The target was a KOW domain-containing protein, with this sequence: MKFTTGKYVEVNGTKFYQGERVQVVSKSGQGYVGRIIDIDDNSIHLNVIGISWEIQAFFDTIEYIGRAE

The starting binder was a nanobody: QVQLQESGGGTVQPGGSLKLSCSAAPELAKRATHMGWFRQAPGQEREFVAGIRWSSGKPYYADSVKGRFTISRDNAMNAVYLQMNSVKAEDTAVYYCAASLGFGRSSGRSAVDYWGQGTQVTVSS

Folding the sequences together gives this model.
Amino acid sequence: MKFTTGKYVEVNGTKFYQGERVQVVSKSGQGYVGRIIDIDDNSIHLNVIGISWEIQAFFDTIEYIGRAE
Amino acid sequence: QVQLQESGGGTVQPGGSLKLSCSAAPELAKRATHMGWFRQAPGQEREFVAGIRWSSGKPYYADSVKGRFTISRDNAMNAVYLQMNSVKAEDTAVYYCAASLGFGRSSGRSAVDYWGQGTQVTVSS
Repeated sequence: MKFTTGKYVEVNGTKFYQGERVQVVSKSGQGYVGRIIDIDDNSIHLNVIGISWEIQAFFDTIEYIGRAE
Repeated sequence: QVQLQESGGGTVQPGGSLKLSCSAAPELAKRATHMGWFRQAPGQEREFVAGIRWSSGKPYYADSVKGRFTISRDNAMNAVYLQMNSVKAEDTAVYYCAASLGFGRSSGRSAVDYWGQGTQVTVSS
């Protein structure tokens, strides 16, 4: 029997795993669509389409997170 | 007020080495999530070279410099470094130090919130 675990963040019962594409909107209304490349205790790290630089999104700044196509 | 200050630019022969430094103002270093380097050759758009996650020191690189350049940091000095080895003519550019404050904390639409003044690197035989 083989078990595989992944790194995730849970929001309102929904889990978002490392590698998933998400839309995030900040409390100030700024938004990105990007792939979760890492998750730590207080933030997610995204590769955003069109940006070659990492973006760190702290949980306390996120108003909305959802899966993106 | 100067927030990021580069140094170490100059002329180097192909195949040679050069180390760039960037010091950050203490208030910027307390808030930054990422620091790193971009470069711009004449007539070209500014392109990413290397970055480092400030909290962990985890580096990441553009494909064109992997294996040749190394980014590092000194937390006590609020500094980030770019060790350039095996340089090529295509590495000739103005190199800019960059810093970001993170999503939802930035003052603009760009992923980079602060830029240095730039330091010229010229690879010439």

The site lay mostly on the target's strands and loops. At one side, the exposed W53 was surrounded by binder H34, F38, F48, A98, S100, A111 and V112. Nearby, target D38 and E54 formed salt bridges with binder R53 in CDR2. At the other side, binder F103 in CDR3 lay in a largely nonpolar patch including target V24, V25, Y32 and A57.

All structures and binding changes here were computed by a model that scores predicted interfaces, and none was measured. Numbering is sequential along each chain. Each mutant was built on and compared with the reference, meaning the best design up to that point.

## Mutant 1: S106N

Changing binder S106 to asparagine left predicted affinity about the same. This CDR3 serine had only grazed target Q30, and the longer amide found no steady partner, so the reference stayed.

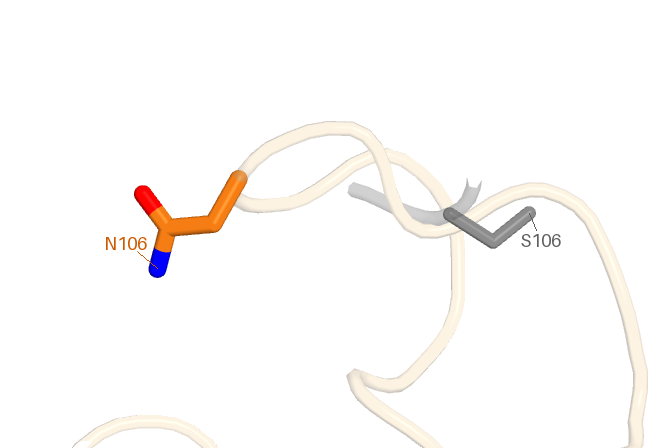
S106N, with the old binder laid onto the new pose; close-ups show old side chains in gray, new ones in orange and target residues in blue, though none is near enough here. Dashes in these pictures mark polar contacts in a single prediction; only those that persist from model to model count as bonds in the text.

## Mutant 2: G36H, R53I, F103L, R109Y

With these binder changes the modelled interaction got weaker. No reliable pose emerged, so the new contacts were unknown. G36 and R109 had been marginal, but isoleucine could not reproduce R53's salt bridges, and leucine offered less surface than F103. Either loss might have mattered.

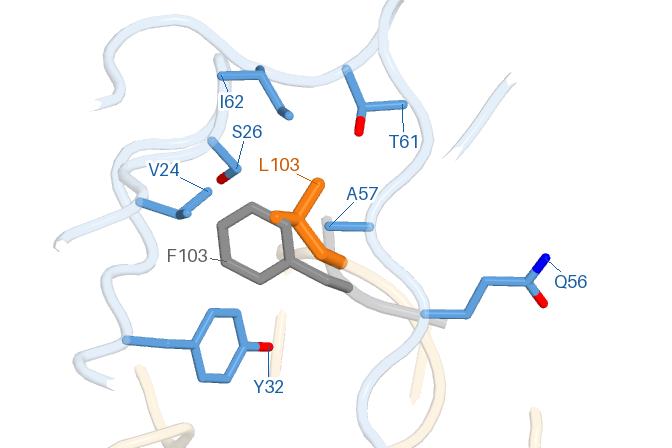
F103L, with target V24, Y32, A57 and their neighbours.

## Mutant 3: H34R

H34R, in the binder's CDR1, ranked about level with the reference and was not kept. Histidine had rested against target W53, E54 and Q56, hydrogen-bonding to E54. Arginine might suit that acidic neighbour, but its pose was too uncertain to say.

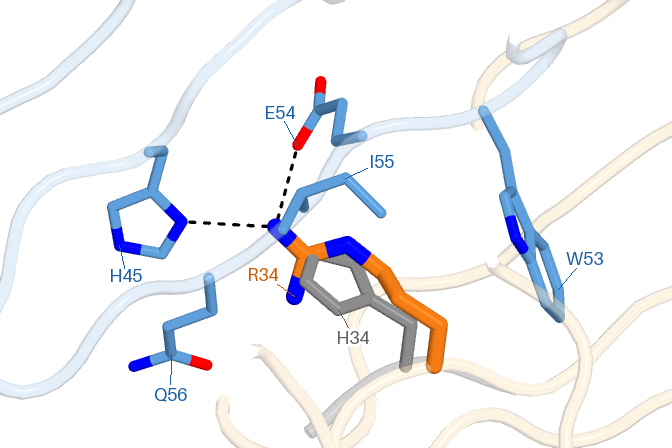
H34R, with target W53, E54 and Q56 among the residues shown.

## Mutant 4: Y60L, F103M, G104A, R105W

Together, these changes were predicted to destabilize the complex. They removed the binder's Y60 hydroxyl, which had bonded to the backbone of target E54, the F103 ring, and the R105 charge that had paired with target D60. They also stiffened CDR3 at G104. Without a trustworthy pose, no single cause could be picked out.

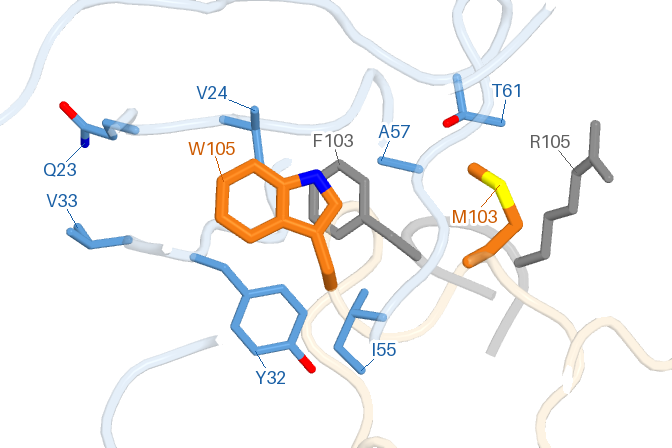
F103M and R105W laid onto the earlier pose, near target V24, Y32 and T61.

## Mutant 5: A99V

A99V made no appreciable difference to predicted binding. Both alanine and valine at this CDR3 position merely brushed target W53, so the extra bulk apparently added nothing useful. The reference was still the starting design.

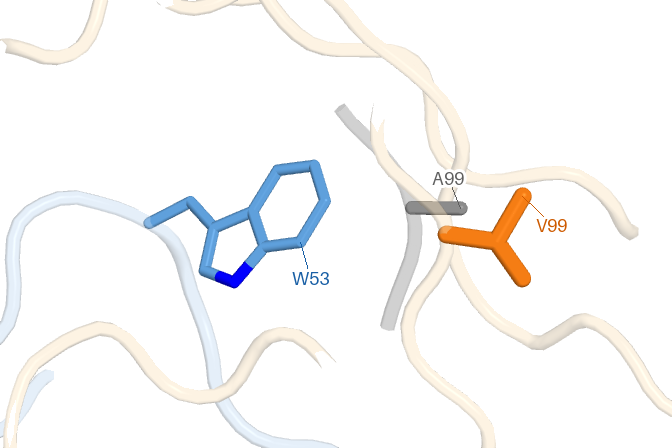
A99V beside target W53.

## Mutant 6: S110N

Predicted affinity rose with S110N. The CDR3 serine had made no lasting contact. Asparagine hydrogen-bonded to both the side chain and backbone of target S52, while its own backbone bonded to target W53. An amide can donate and accept hydrogen bonds, and its extra reach probably suited this loop.

Elsewhere, binder G104 gained a backbone bond to target S28, and binder R105 lost its salt bridge. This mutant became the reference.

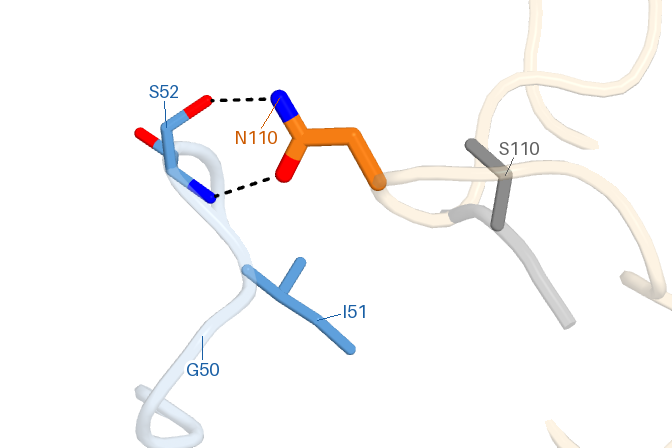
S110N, with target G50, I51 and S52.

## Mutant 7: F103Y

Adding a hydroxyl to the binder's ring through F103Y was expected to hurt. Tyrosine made hydrogen bonds to the backbone of target V24, S26 and Q30, but lost phenylalanine's contacts with target V25 and I62. The new bonds may not have repaid the cost of taking a polar group out of water.

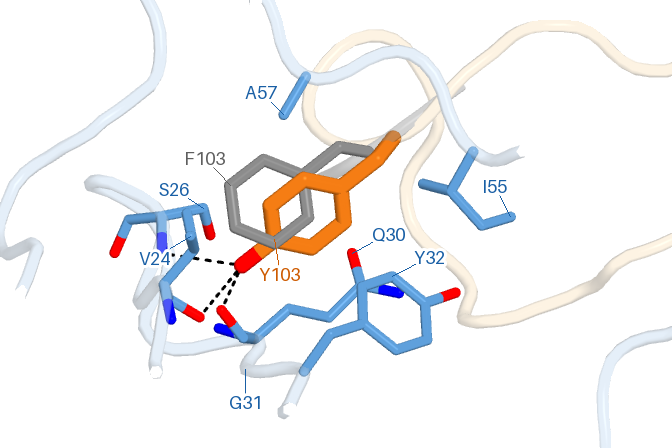
F103Y, with target V24, S26, Q30 and nearby residues.

## Mutant 8: F103I

F103I also ranked worse. Isoleucine kept the backbone bond to target Q56 and touched Y32, I55 and A57, but no longer reached V24, V25, S26 or I62. Binder G104 lost its backbone bonds, although binder R105 regained its salt bridge. Being hydrophobic was apparently not enough without the ring's length and shape.

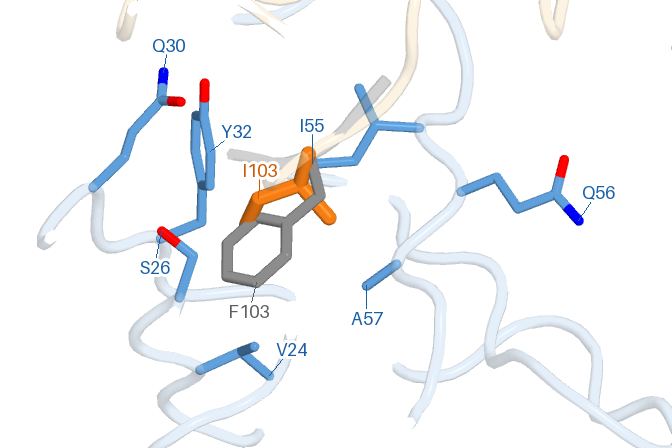
F103I, with target V24, Y32, I55, A57 and their neighbours.

## Mutant 9: R53Y

The modelled interaction became much weaker with binder R53Y. Arginine had lain against target H45 and paired with the acidic D38 and E54. Tyrosine could not be placed with confidence, but losing the positive charge was the likely explanation.

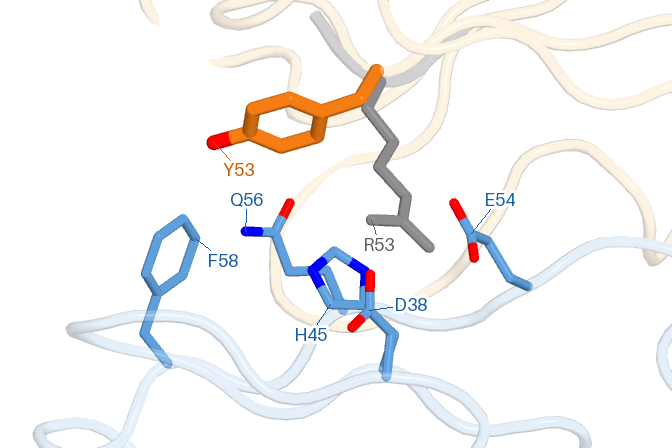
R53Y laid onto the earlier pose, near target D38, H45 and E54.

## Mutant 10: G36N, R53Y, Y60S, A99S

This combination ranked far worse and gave no dependable pose. Binder G36 and A99 had hardly met the target, whereas Y60 had covered target W53 and E54. R53Y had already been very costly alone and could have accounted for the result. The S110N design remained the reference.

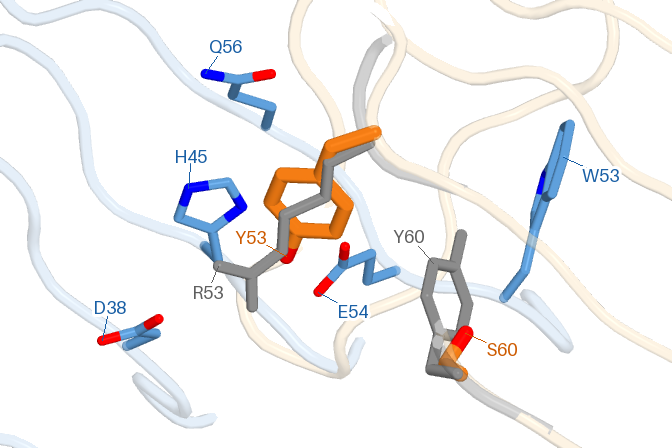
R53Y and Y60S laid onto the earlier pose, near target D38, W53 and E54.

## Mutant 11: R31I, H34N, Y60A, S106N

Predicted affinity rose sharply with this set. Binder position 31 made no steady contact before or after. N34 touched fewer residues than histidine had, but stayed against target W53 and bonded to the backbone of target E54. A60 gave up tyrosine's contacts. N106 kept serine's backbone bond to target Q30 and added a hydrogen bond to target Y32. Binder R53 also gained one to target H45.

The new polar contacts plausibly helped, but no single change could be credited, and S106N alone had been neutral in the starting design. The whole set went into the new reference.

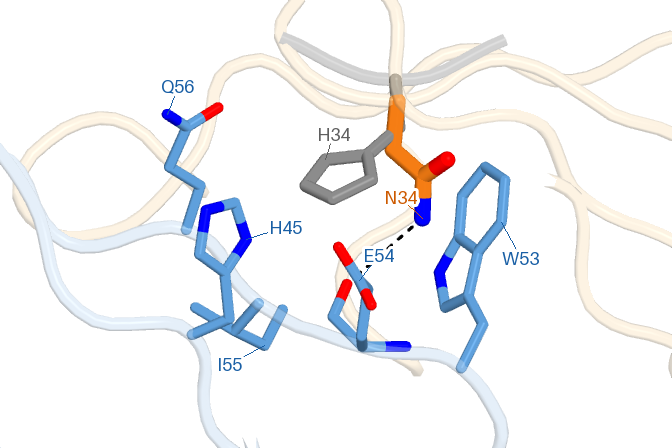
H34N, with target W53, E54 and their neighbours.

## Mutant 12: G102L

G102L was predicted to destabilize the complex severely. The binder's glycine had only skimmed target Q30 and Q56, and the mutant's pose was unresolved, so contacts explained little. Glycine may have provided the room or backbone flexibility needed to seat the adjacent F103.

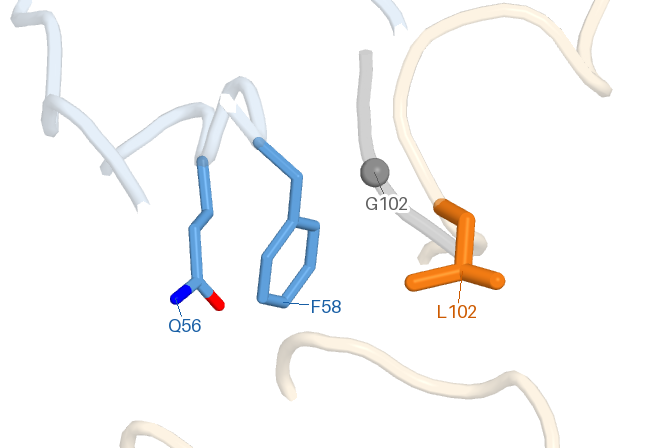
G102L, with target Q56 and F58.

## Mutant 13: N34S, S100W, F103V, N106Y

These binder changes made the modelled interaction far weaker, with no reliable pose. They removed the amides that had bonded to target E54 and Y32, shrank F103, and put a large ring where a small serine had met target W53. Lost contacts and crowding were both possible causes.

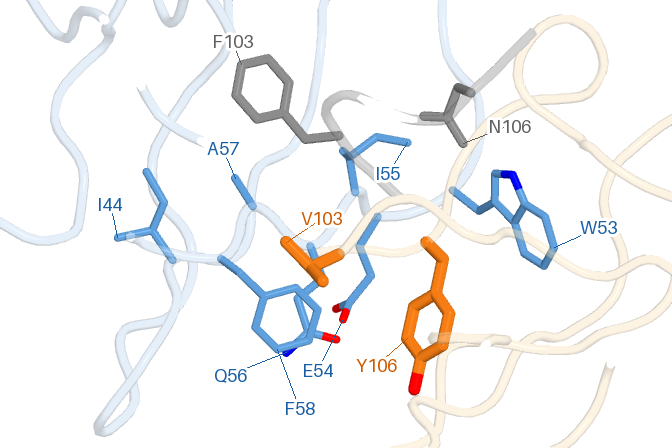
F103V and N106Y laid onto the earlier pose, near target W53, I55 and A57.

## Mutant 14: S100D

Predicted affinity fell steeply with S100D in CDR3. Aspartate still touched target W53, as serine had, but a negative charge was probably costly to bury against that ring. Binder K58 also lost a salt bridge to target D38, and binder A98 lost contact with W53. The reference was unchanged.

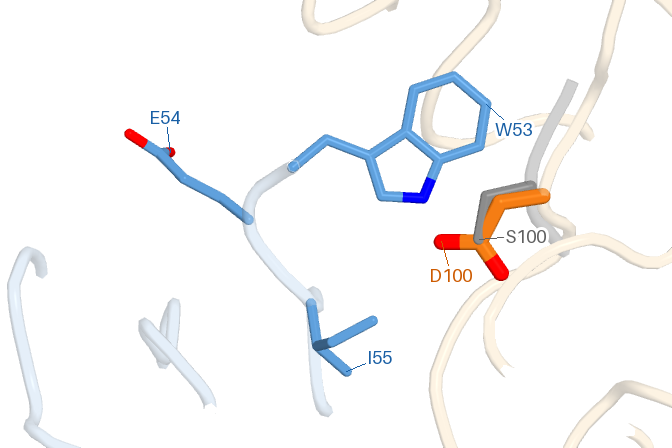
S100D, with target W53, E54 and I55.

## Mutant 15: A60Y

Returning tyrosine to binder position 60 was expected to help. Alanine had made no steady contact, whereas the ring lay against target W53 and E54 and the hydroxyl bonded to the E54 backbone. Binder N34 lost its own bond to that backbone, and binder R53 its bond to target H45.

The result suggested that mutant 11 had improved despite Y60A. This mutant became the reference.

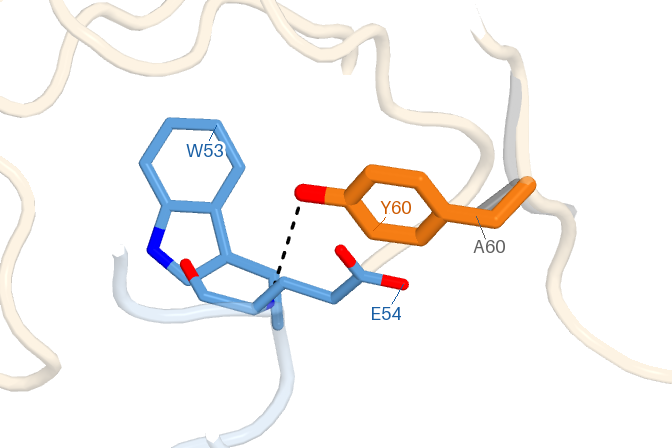
A60Y, with target W53 and E54.

## Mutant 16: S100T

Binder S100T left the modelled interaction essentially as it was, and was not adopted. Threonine met target W53 just as serine had. Its tolerance fitted the idea that charge had been the trouble with aspartate.

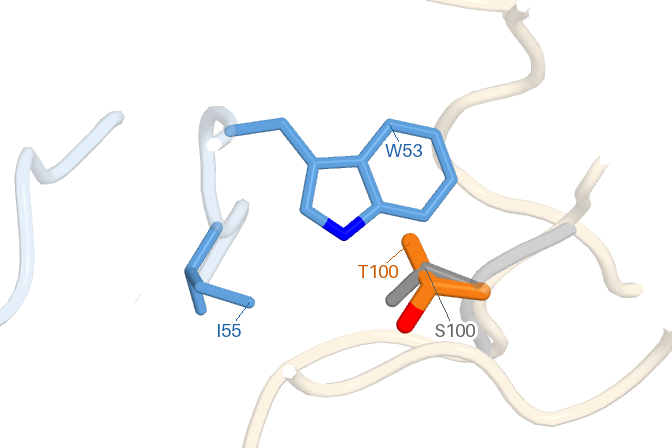
S100T, with target W53 and I55.

## Mutant 17: A98G

A98G ranked much the same as the reference, which stayed in place. Removing this CDR3 methyl group loosened the contact with target W53, so it seemed a minor part of the wall around that ring.

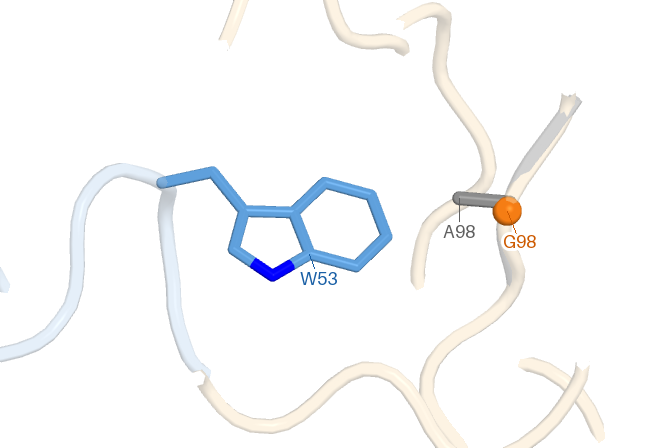
A98G beside target W53.

## The best design and what the target wanted

Mutant 15 was the best overall, carrying R31I, H34N, S106N and S110N. It ranked far better than the start, with a confidently predicted interface.

Its sequence was: QVQLQESGGGTVQPGGSLKLSCSAAPELAKIATNMGWFRQAPGQEREFVAGIRWSSGKPYYADSVKGRFTISRDNAMNAVYLQMNSVKAEDTAVYYCAASLGFGRNSGRNAVDYWGQGTQVTVSS

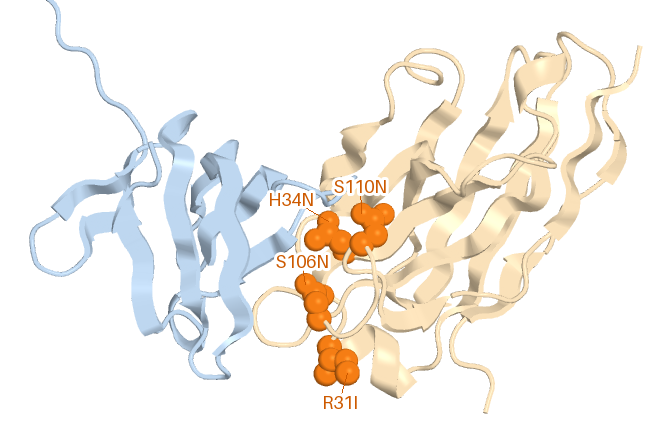
The whole final complex, with the target pale blue, the binder pale orange and side chains that differ from the start as orange spheres.

The predictions favored phenylalanine at binder 103, filling the patch around target V24, Y32 and A57, and arginine at binder 53, facing target D38 and E54. Around target W53 they favored an aromatic and nonpolar enclosure from binder F38, F48, Y60 and V112, with a small, uncharged residue at binder 100.

At the edges they favored hydrogen-bonding amides, most clearly binder N110 against target S52. Binder N34 and N106 had support only as part of a group, as did the non-contacting I31.

The changes to avoid, on these predictions, were giving up the charge at binder 53 or the tyrosine at 60, putting an acid at 100 or bulk at 102, and swapping F103 for a more polar or smaller side chain.